Target: STAS domain-containing protein from Cellvibrionaceae, sequence MNAVASLEFGGDTLYVQGVVDFHSVVALLHAGNDWLRQQAPPSCQLDFSRITSCNSAATTLLLSWLRTAADVDKQVRVSALPERLRSLMDLGGLQDLVPAAG
Binder: a 94-residue minibinder, starting design SKKVNFDFEKVQFKSPESAKELLKEIFKDFFGEDGEPEVEVEKNPSGSYDIRIQYYKEEDGKKEPVIRIIVTANSPVDLLEYIHEALIEFKQEQ

Backbone model:
Amino acid sequence: MNAVASLEFGGDTLYVQGVVDFHSVVALLHAGNDWLRQQAPPSCQLDFSRITSCNSAATTLLLSWLRTAADVDKQVRVSALPERLRSLMDLGGLQDLVPAAG
Amino acid sequence: SKKVNFDFEKVQFKSPESAKELLKEIFKDFFGEDGEPEVEVEKNPSGSYDIRIQYYKEEDGKKEPVIRIIVTANSPVDLLEYIHEALIEFKQEQ
Repeated sequence: MNAVASLEFGGDTLYVQGVVDFHSVVALLHAGNDWLRQQAPPSCQLDFSRITSCNSAATTLLLSWLRTAADVDKQVRVSALPERLRSLMDLGGLQDLVPAAG
Repeated sequence: SKKVNFDFEKVQFKSPESAKELLKEIFKDFFGEDGEPEVEVEKNPSGSYDIRIQYYKEEDGKKEPVIRIIVTANSPVDLLEYIHEALIEFKQEQ
């Protein structure tokens, strides 16, 4: 498996894979937002279990996807949130934005 | 009538200090730990945020300015998207 950042779509789940950093995040952001608007079912999931590493760029990714899901009235669950990303959300006081898995 | 209601227009940072700390982490991740971002955040009565960020890199005991961002954002998401785009544009101009 390459560490190159990518998305995989499986039914109701968007899988984030590889290295999420400032260079890769723009393409991932657009692709995930497109899926959320046009293909994702009304109840769907963002799965971060396949990330090999991430930095604070992932906060932008997560927040943009959550906003888009809200804009199109889709309920989103977040699973396998990386510890680093959760810590960054906590630091900003944004932890309540992250839906529980399930 | 589910209890899950995700209204992103009501999303706010916990405080200006929380926003400041998150922004500092973003700049440290982007530039590394060679410098220190100076971040000021004020929340306006309208609900928008006025942000001023100045990042310096220290070399030989002197501060060298690297980037300055002054922005008013209506939400945390708008702010973070703006900051991200500004940093990417800065990197491309190097």
Every structure and every outcome below is computed by a model; none has been measured in an experiment.

Take the starting design as the baseline. A mutant carries two replacements in binder helix 1, E25P and D29N. How does it compare?

Result: the mutant is far less likely to bind, by the model, and the baseline stays. In the baseline, E25 forms a salt bridge with target R84 and packs against L88, while D29 hydrogen-bonds to S56 and also pairs with R84. The mutant has no reliable predicted pose, so its new contacts can't be read. A likely reason is that proline disrupts a helix, while both replacements remove a negative charge facing R84.

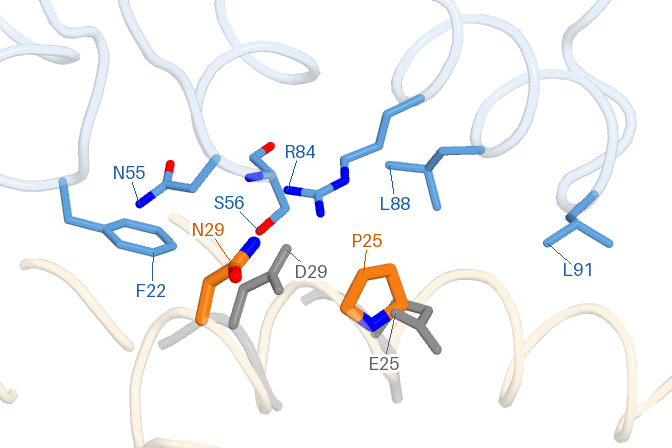
Binder replacements E25P and D29N, old side chains gray and new ones orange, with target residues F22, N55, S56, R84, L88 and L91 in blue. The close-ups each come from a single predicted structure, whose polar contacts are dashed; the description keeps to bonds found in a majority of the models.

The next mutant makes three replacements in the same baseline: Q12L in a loop, F30L in helix 1 and V77A in helix 2. Does it gain or lose?

Result: it is predicted to destabilize the complex, so the baseline is unchanged. Binder L12 makes no steady contact, where Q12 only grazed G93 and L94. L30 still rests on target F22, and A77 still reaches L63 and R67. Elsewhere, binder F8 loses L66 and R67. Alanine's smaller side chain may fill the space at 77 less well, but the three replacements aren't separated.

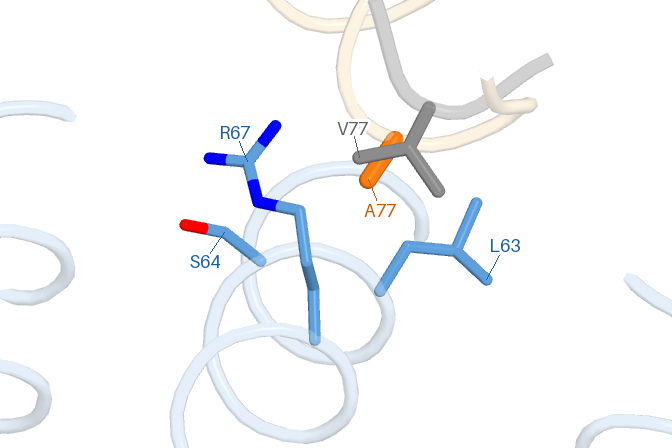
Binder replacement V77A beside target residues L63, S64 and R67.

Now two positions in binder helix 2 change together: H84N, and K91Y near the chain's end. What does the model make of this mutant?

Result: it is more likely to bind, by the model, and becomes the new baseline, carrying both N84 and Y91. H84 packs against target F22, V25 and T60; N84 keeps only T60, but adds a hydrogen bond to it. K91 touches nothing steadily, whereas Y91 packs against H23 and hydrogen-bonds to it. The whole pose also shifts. The new polar and aromatic contacts plausibly help, though the credit can't be divided.

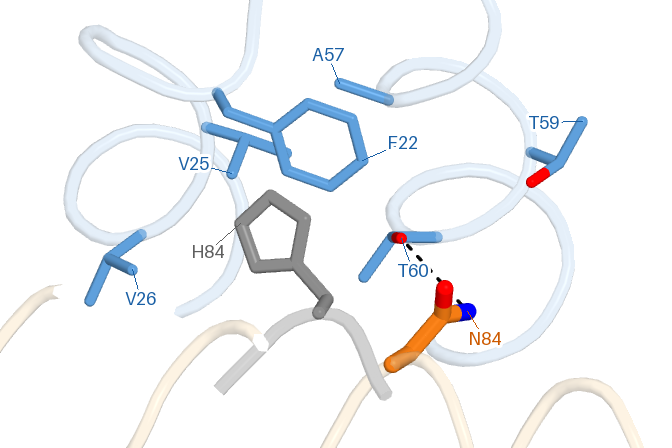
Binder replacement H84N with target residues F22, V25, V26, A57, T59 and T60.

On that baseline, a mutant combines F6Y, in the binder's N-terminal loop, with P76A, at the start of helix 2. Which way does the prediction move?

Result: hardly at all; the mutant is about as likely to bind, by the model, and the baseline stays. F6 packs against target L66 and A70, while Y6 moves to D96 and L97 and hydrogen-bonds to the backbone of D96. P76 packs against L94, which A76 only grazes. The tyrosine's new polar contact may offset what is lost around it, leaving little net change.

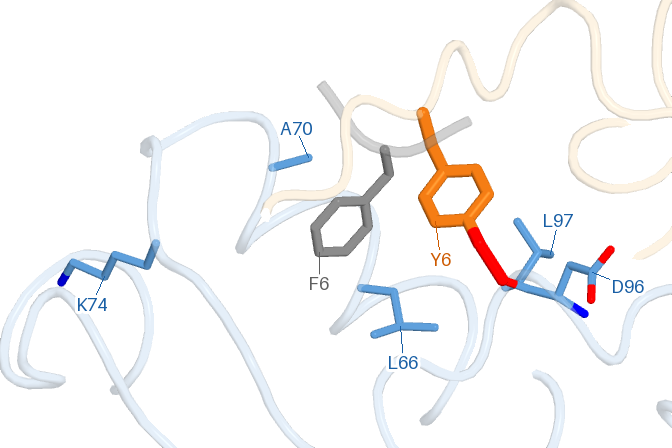
Binder replacement F6Y with target residues L66, A70, K74, D96 and L97.

What if two side chains in binder helix 1 become larger and aromatic, through L22F and I26Y?

Result: the mutant is predicted to destabilize the complex, and the baseline stays. Yet the direct contacts survive: F22 of the binder keeps target L88 and L91 and adds G92, and Y26 still packs against S56. The pose shifts, and binder K14 loses its hydrogen bond to the backbone of D90. The extra bulk may be hard to accommodate, but the contacts alone don't settle the matter.

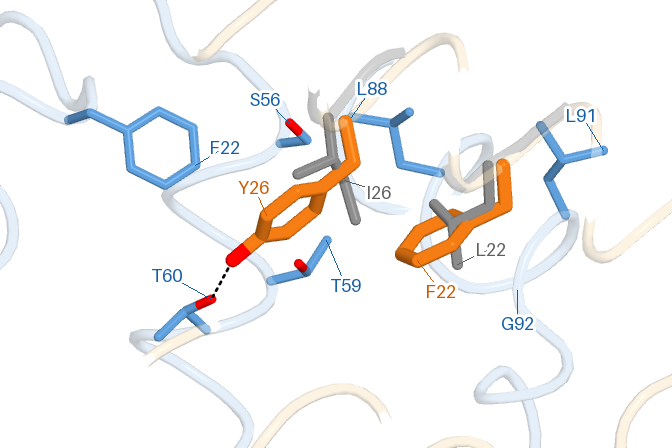
Binder replacements L22F and I26Y with target residues F22, S56, T59, T60, L88, L91 and G92.

Consider the opposite move, toward smaller side chains: V4G in the N-terminal loop and F30A in helix 1. Does the binder suffer?

Result: not noticeably; the model rates the mutant level with the baseline, which is kept. V4 has no steady contact, and G4 only skims target K74, Q75 and V76. A30 still packs against F22, as F30 does. Elsewhere, S18 loses a hydrogen bond to the backbone of L91, while the backbone of E25 gains one to R84. These modest exchanges may roughly cancel.

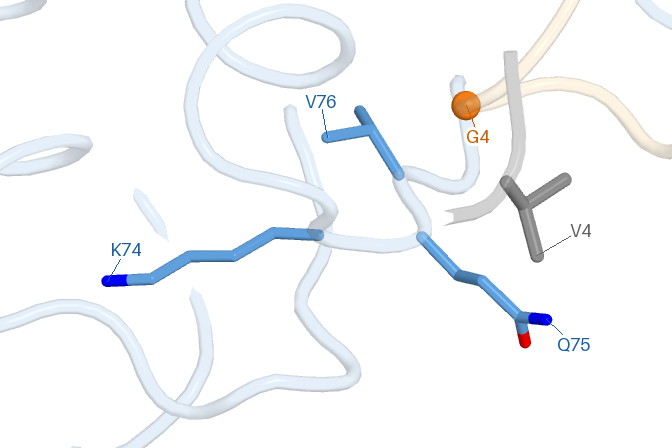
Binder replacement V4G near target residues K74, Q75 and V76, with the old binder laid onto the new pose.

Another mutant pairs K3R, in the N-terminal loop, with V77I, in helix 2. Both are conservative in chemistry. What follows?

Result: no clear change; the mutant is about as likely to bind, by the model, and the baseline remains. K3 makes no steady contact, and R3 merely brushes target Q75, V76, R77 and P99. V77 sits loosely near R67, L94 and L97, while I77 packs properly against L94. Charge at 3 and a nonpolar surface at 77 are both preserved, which fits the small effect.

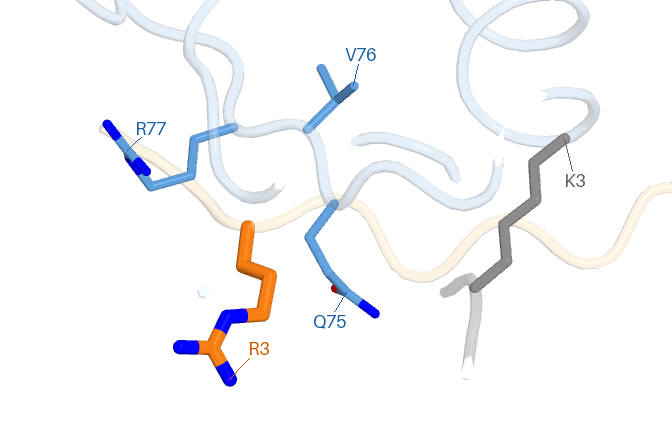
Binder replacement K3R near target residues Q75, V76 and R77, with the old binder laid onto the new pose.

Position 77 changes again, this time as V77W, together with F6I in the N-terminal loop and F30I in helix 1. Do broader contacts at 77 go with a better prediction?

Result: no, the mutant is less likely to bind, by the model, and the baseline stays. W77 packs against target L63, R67, L94 and L97, far more than V77 does. I6 holds L66 but trades A70 for L97, and I30 keeps F22. Meanwhile, binder F8 loses L66 and L97. The large tryptophan may displace its neighbor, though F6I and F30I could also contribute.

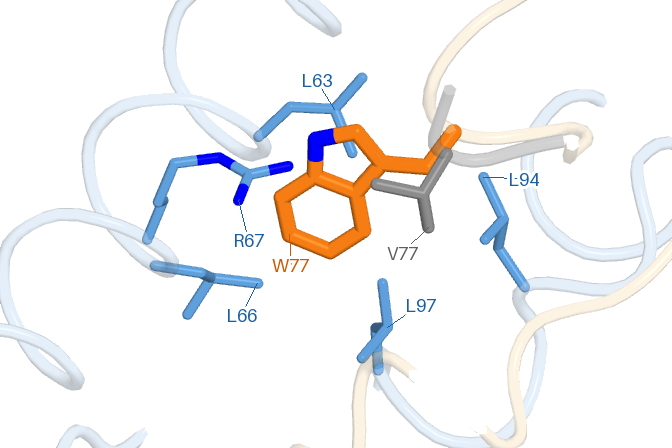
Binder replacement V77W with target residues L63, L66, R67, L94 and L97.

Two helix 2 replacements come next: E81G, and Q92N near the C-terminal end. How does this mutant fare?

Result: it is predicted to destabilize the complex, so nothing is carried forward. E81 forms a salt bridge with target R67, and G81 touches nothing steadily. Q92 only grazes V26, and N92 doesn't reach it. The pose shifts; binder E9 now pairs with R67, but F6 loses L66 and A70. Glycine has no side chain with which to make contacts, a probable part of the loss.

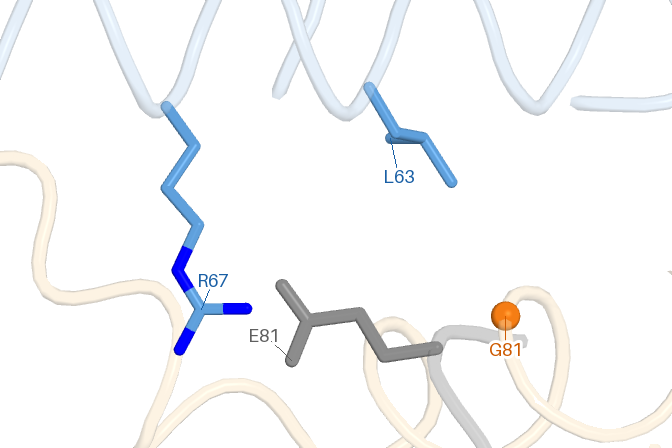
Binder replacement E81G with target residues L63 and R67.

Next, V4L in the N-terminal loop is joined by E21K in helix 1, which reverses a charge. What is the verdict?

Result: about even; the mutant matches the baseline in predicted binding, and the baseline stays. L4 packs against target A70, which V4 doesn't, but binder F6 lets go of the same residue. K21 still packs against L91, as E21 does. Since E21 forms no salt bridge here, reversing its charge may cost little.

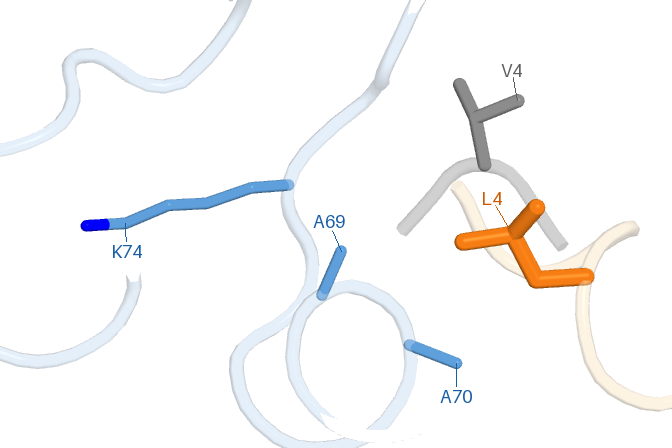
Binder replacement V4L near target residues A69, A70 and K74, with the old binder laid onto the new pose.

A mutant makes three replacements: F8M in the loop before helix 1, and E81L and Q92E in helix 2. Is it an improvement?

Result: yes, it is more likely to bind, by the model, and M8, L81 and E92 join the baseline. M8 keeps target L66, R67 and L97 and adds L63. L81 gives up the salt bridge with R67 but packs against T60 and L63, while residue 92 only grazes V26 either way. Binder E9 now forms a salt bridge with R67. Nonpolar L81 plausibly suits L63, and E9 may make up for the lost charge pair; the separate contributions are unknown.

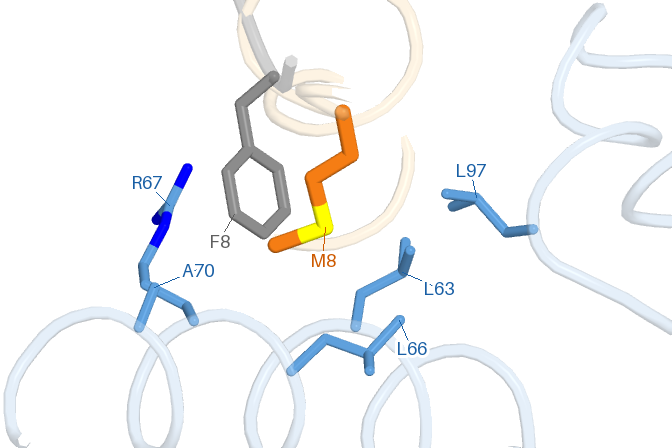
Binder replacement F8M with target residues L63, L66, R67, A70 and L97.

With this new baseline, V4L is tried again, now alongside E25I in helix 1. What happens?

Result: the mutant is less likely to bind, by the model, and the baseline stays. V4 now packs against target L66 and pairs backbone to backbone with V76; L4 loses both and only skims A70 and Q75. E25 has a salt bridge with R84, a hydrogen bond from its own backbone to R84, and packing on L91. I25 has only packing on L88. Isoleucine carries no charge to answer R84, a likely part of the cost.

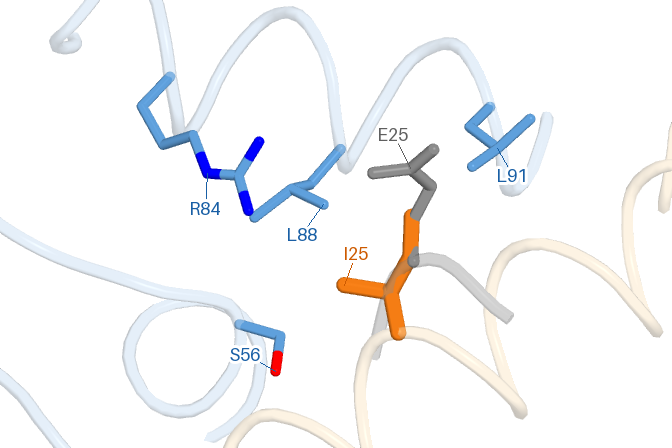
Binder replacement E25I with target residues S56, R84, L88 and L91.

Position 25 changes once more, as E25R, with L80A and L81P in helix 2. What does the model predict?

Result: a large loss; the mutant is far less likely to bind, and the baseline holds. The baseline has E25 paired with target R84, L80 on L63, and L81 on T60 and L63. No trustworthy pose emerges for the mutant, so none of its contacts can be described. Arginine puts a positive charge opposite R84, and proline tends to break helices; either could contribute.

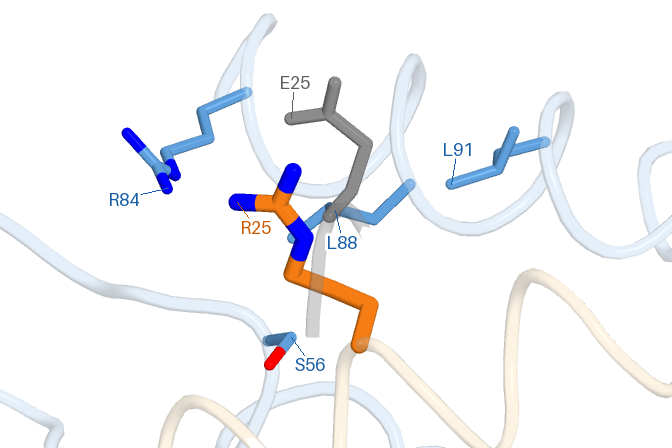
Binder replacement E25R with target residues S56, R84, L88 and L91.

The following mutant has S18A in helix 1, P76F at the start of helix 2 and Y91F near its end. Does it compete with the baseline?

Result: it is predicted to destabilize the complex strongly, and the baseline is retained. A18 gains packing on target G92, and F76 exchanges G92 for L94. Y91 hydrogen-bonds to H23 and packs against F22 and H23; F91 keeps only the packing on H23. Binder E9 also loses its salt bridge with R67. Phenylalanine lacks tyrosine's hydroxyl, which explains the missing hydrogen bond, but not necessarily the whole drop.

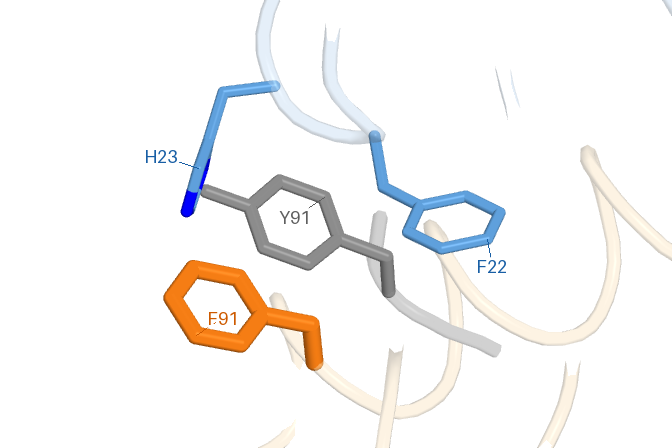
Binder replacement Y91F with target residues F22 and H23.

Two glutamates become nonpolar in the next mutant: E64V in strand 3 and E85F in helix 2. Does the prediction rise or fall?

Result: it rises; the mutant is more likely to bind, by the model, and V64 and F85 enter the baseline. Residue 64 makes no steady contact before or after. E85 makes none either, but F85 packs against target L29 and T60. Binder N84 shifts its hydrogen bond from T60 to S56, and L81 adds packing on R67. The aromatic ring at 85 is the clearest new contact, though E64V isn't tested separately.

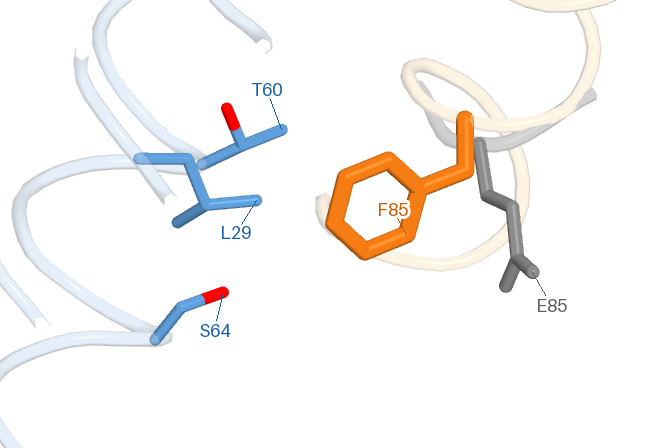
Binder replacement E85F with target residues L29, T60 and S64.

Now D7K, a charge reversal in the N-terminal loop, is combined with F30L in helix 1. How does the mutant rank?

Result: below the baseline, which stays; the model finds it less likely to bind. D7 has no steady contact, and K7 only brushes target D96 and L97. L30 keeps F30's packing on F22. The visible loss lies elsewhere: binder K2 gives up its backbone pairing with V78 and its packing on D96 and V98. Whether that drives the result is uncertain.

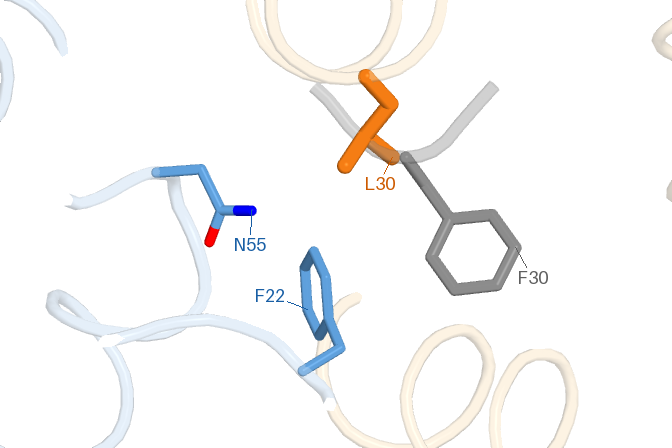
Binder replacement F30L with target residues F22 and N55.

Three neighbors in helix 2 change together: L81Q, N84F and F85Q. What becomes of the complex?

Result: the mutant is far less likely to bind, by the model, so the baseline is untouched. L81 packs against target T60, L63 and R67, which Q81 only grazes. N84 hydrogen-bonds to S56, including its backbone, and to T59; F84 packs around them and F22 but makes no hydrogen bond. F85 covers L29 and T60, and Q85 touches neither steadily. Polarity is exchanged at all three positions, a plausible mismatch with this surface.

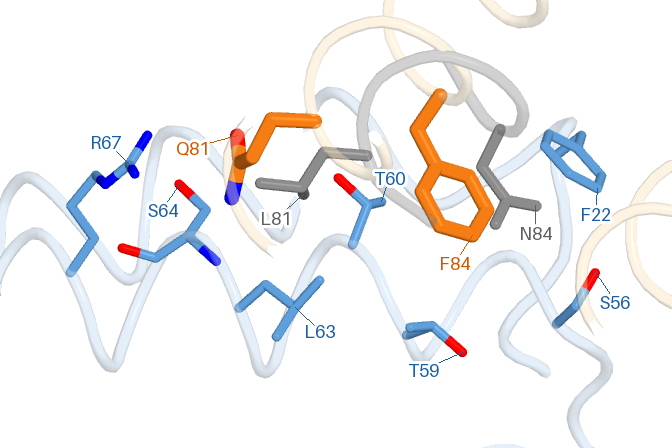
Binder replacements L81Q and N84F with target residues F22, S56, T59, T60, L63, S64 and R67.

A further mutant has V11I in a loop, S18I in helix 1 and D50N in strand 2. Does added nonpolar bulk help?

Result: the model sees no real difference, and the baseline stays. I11 keeps target L94 and adds L97. I18 packs against L91, where S18 has no steady contact, and residue 50 touches nothing either way. Against these gains, binder K2 loses its pairing with V78 and its packing on D96 and V98. The two effects may balance.

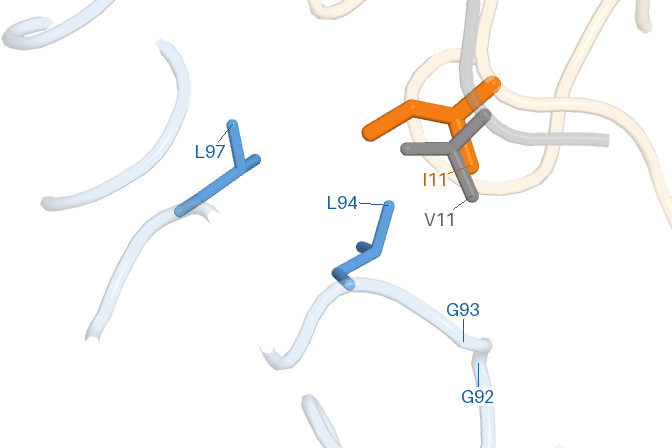
Binder replacement V11I with target residues G92, G93, L94 and L97.

Finally, F30L returns in helix 1, together with E93N near the C-terminal end. What does the model say?

Result: the mutant is less likely to bind, and the baseline is kept. L30 still packs against target F22, and residue 93 has no steady contact before or after. D29 of the binder loses its packing on S56, while N84 gains packing on F22. Losing the aromatic ring may matter, but F30A came out level in an earlier mutant, so the contacts leave this unexplained.

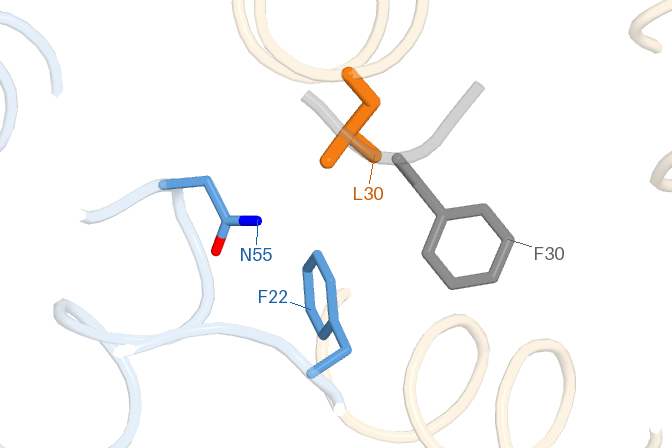
Binder replacement F30L with target residues F22 and N55.

The best design is therefore the last baseline, which carries F8M, E64V, E81L, H84N, E85F, K91Y and Q92E. By the model, it is far more likely to bind than the starting design.
Final design: SKKVNFDMEKVQFKSPESAKELLKEIFKDFFGEDGEPEVEVEKNPSGSYDIRIQYYKEEDGKKVPVIRIIVTANSPVDLLLYINFALIEFYEEQ

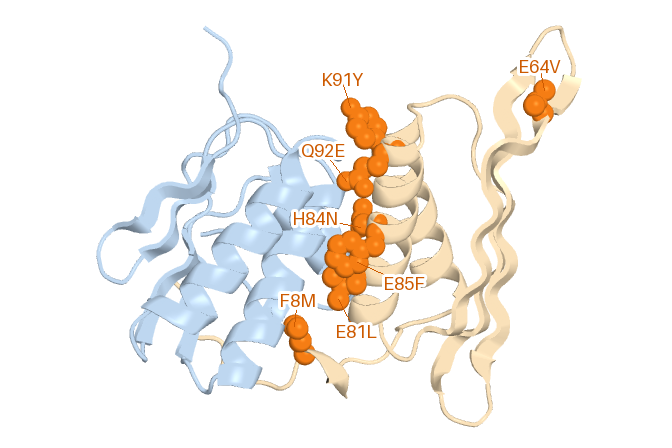
The whole final complex, target pale blue and binder pale orange, with the side chains that differ from the start shown as orange spheres.

What does this target want from a binder? The predictions favor a negative charge at binder position 25, facing target R84: proline, isoleucine and arginine there all appear in mutants that fall, though never alone. D29, which meets both S56 and R84, is best left in place, on thinner evidence.

Along helix 2, the target's L29, T60 and L63 seem to favor nonpolar side chains at 81 and 85, with leucine and phenylalanine the best found. Between them, position 84 favors asparagine, which can hydrogen-bond around S56, T59 and T60. At 91, tyrosine suits H23 by both packing and hydrogen bonding. Glycine or proline at 81, glutamine at 81 and 85, and phenylalanine at 84 or 91 are poor bets, although other replacements accompanied each one.

At 77, a medium-sized nonpolar side chain looks safest: isoleucine holds level, while alanine and tryptophan occur in weaker mutants. At 8, methionine fits well among L63, L66, R67 and L97. Position 30 is less clear, since leucine and isoleucine accompany losses but alanine doesn't; keeping phenylalanine is the cautious choice. Positions 4, 6 and 11 tolerate some variation.

Contacts alone are an imperfect guide. W77 touches more of the target in a weaker mutant, and the loss of K2's contacts accompanies both a level result and worse ones. The predictions favor matching charge, polarity and size at each position over simply adding contact.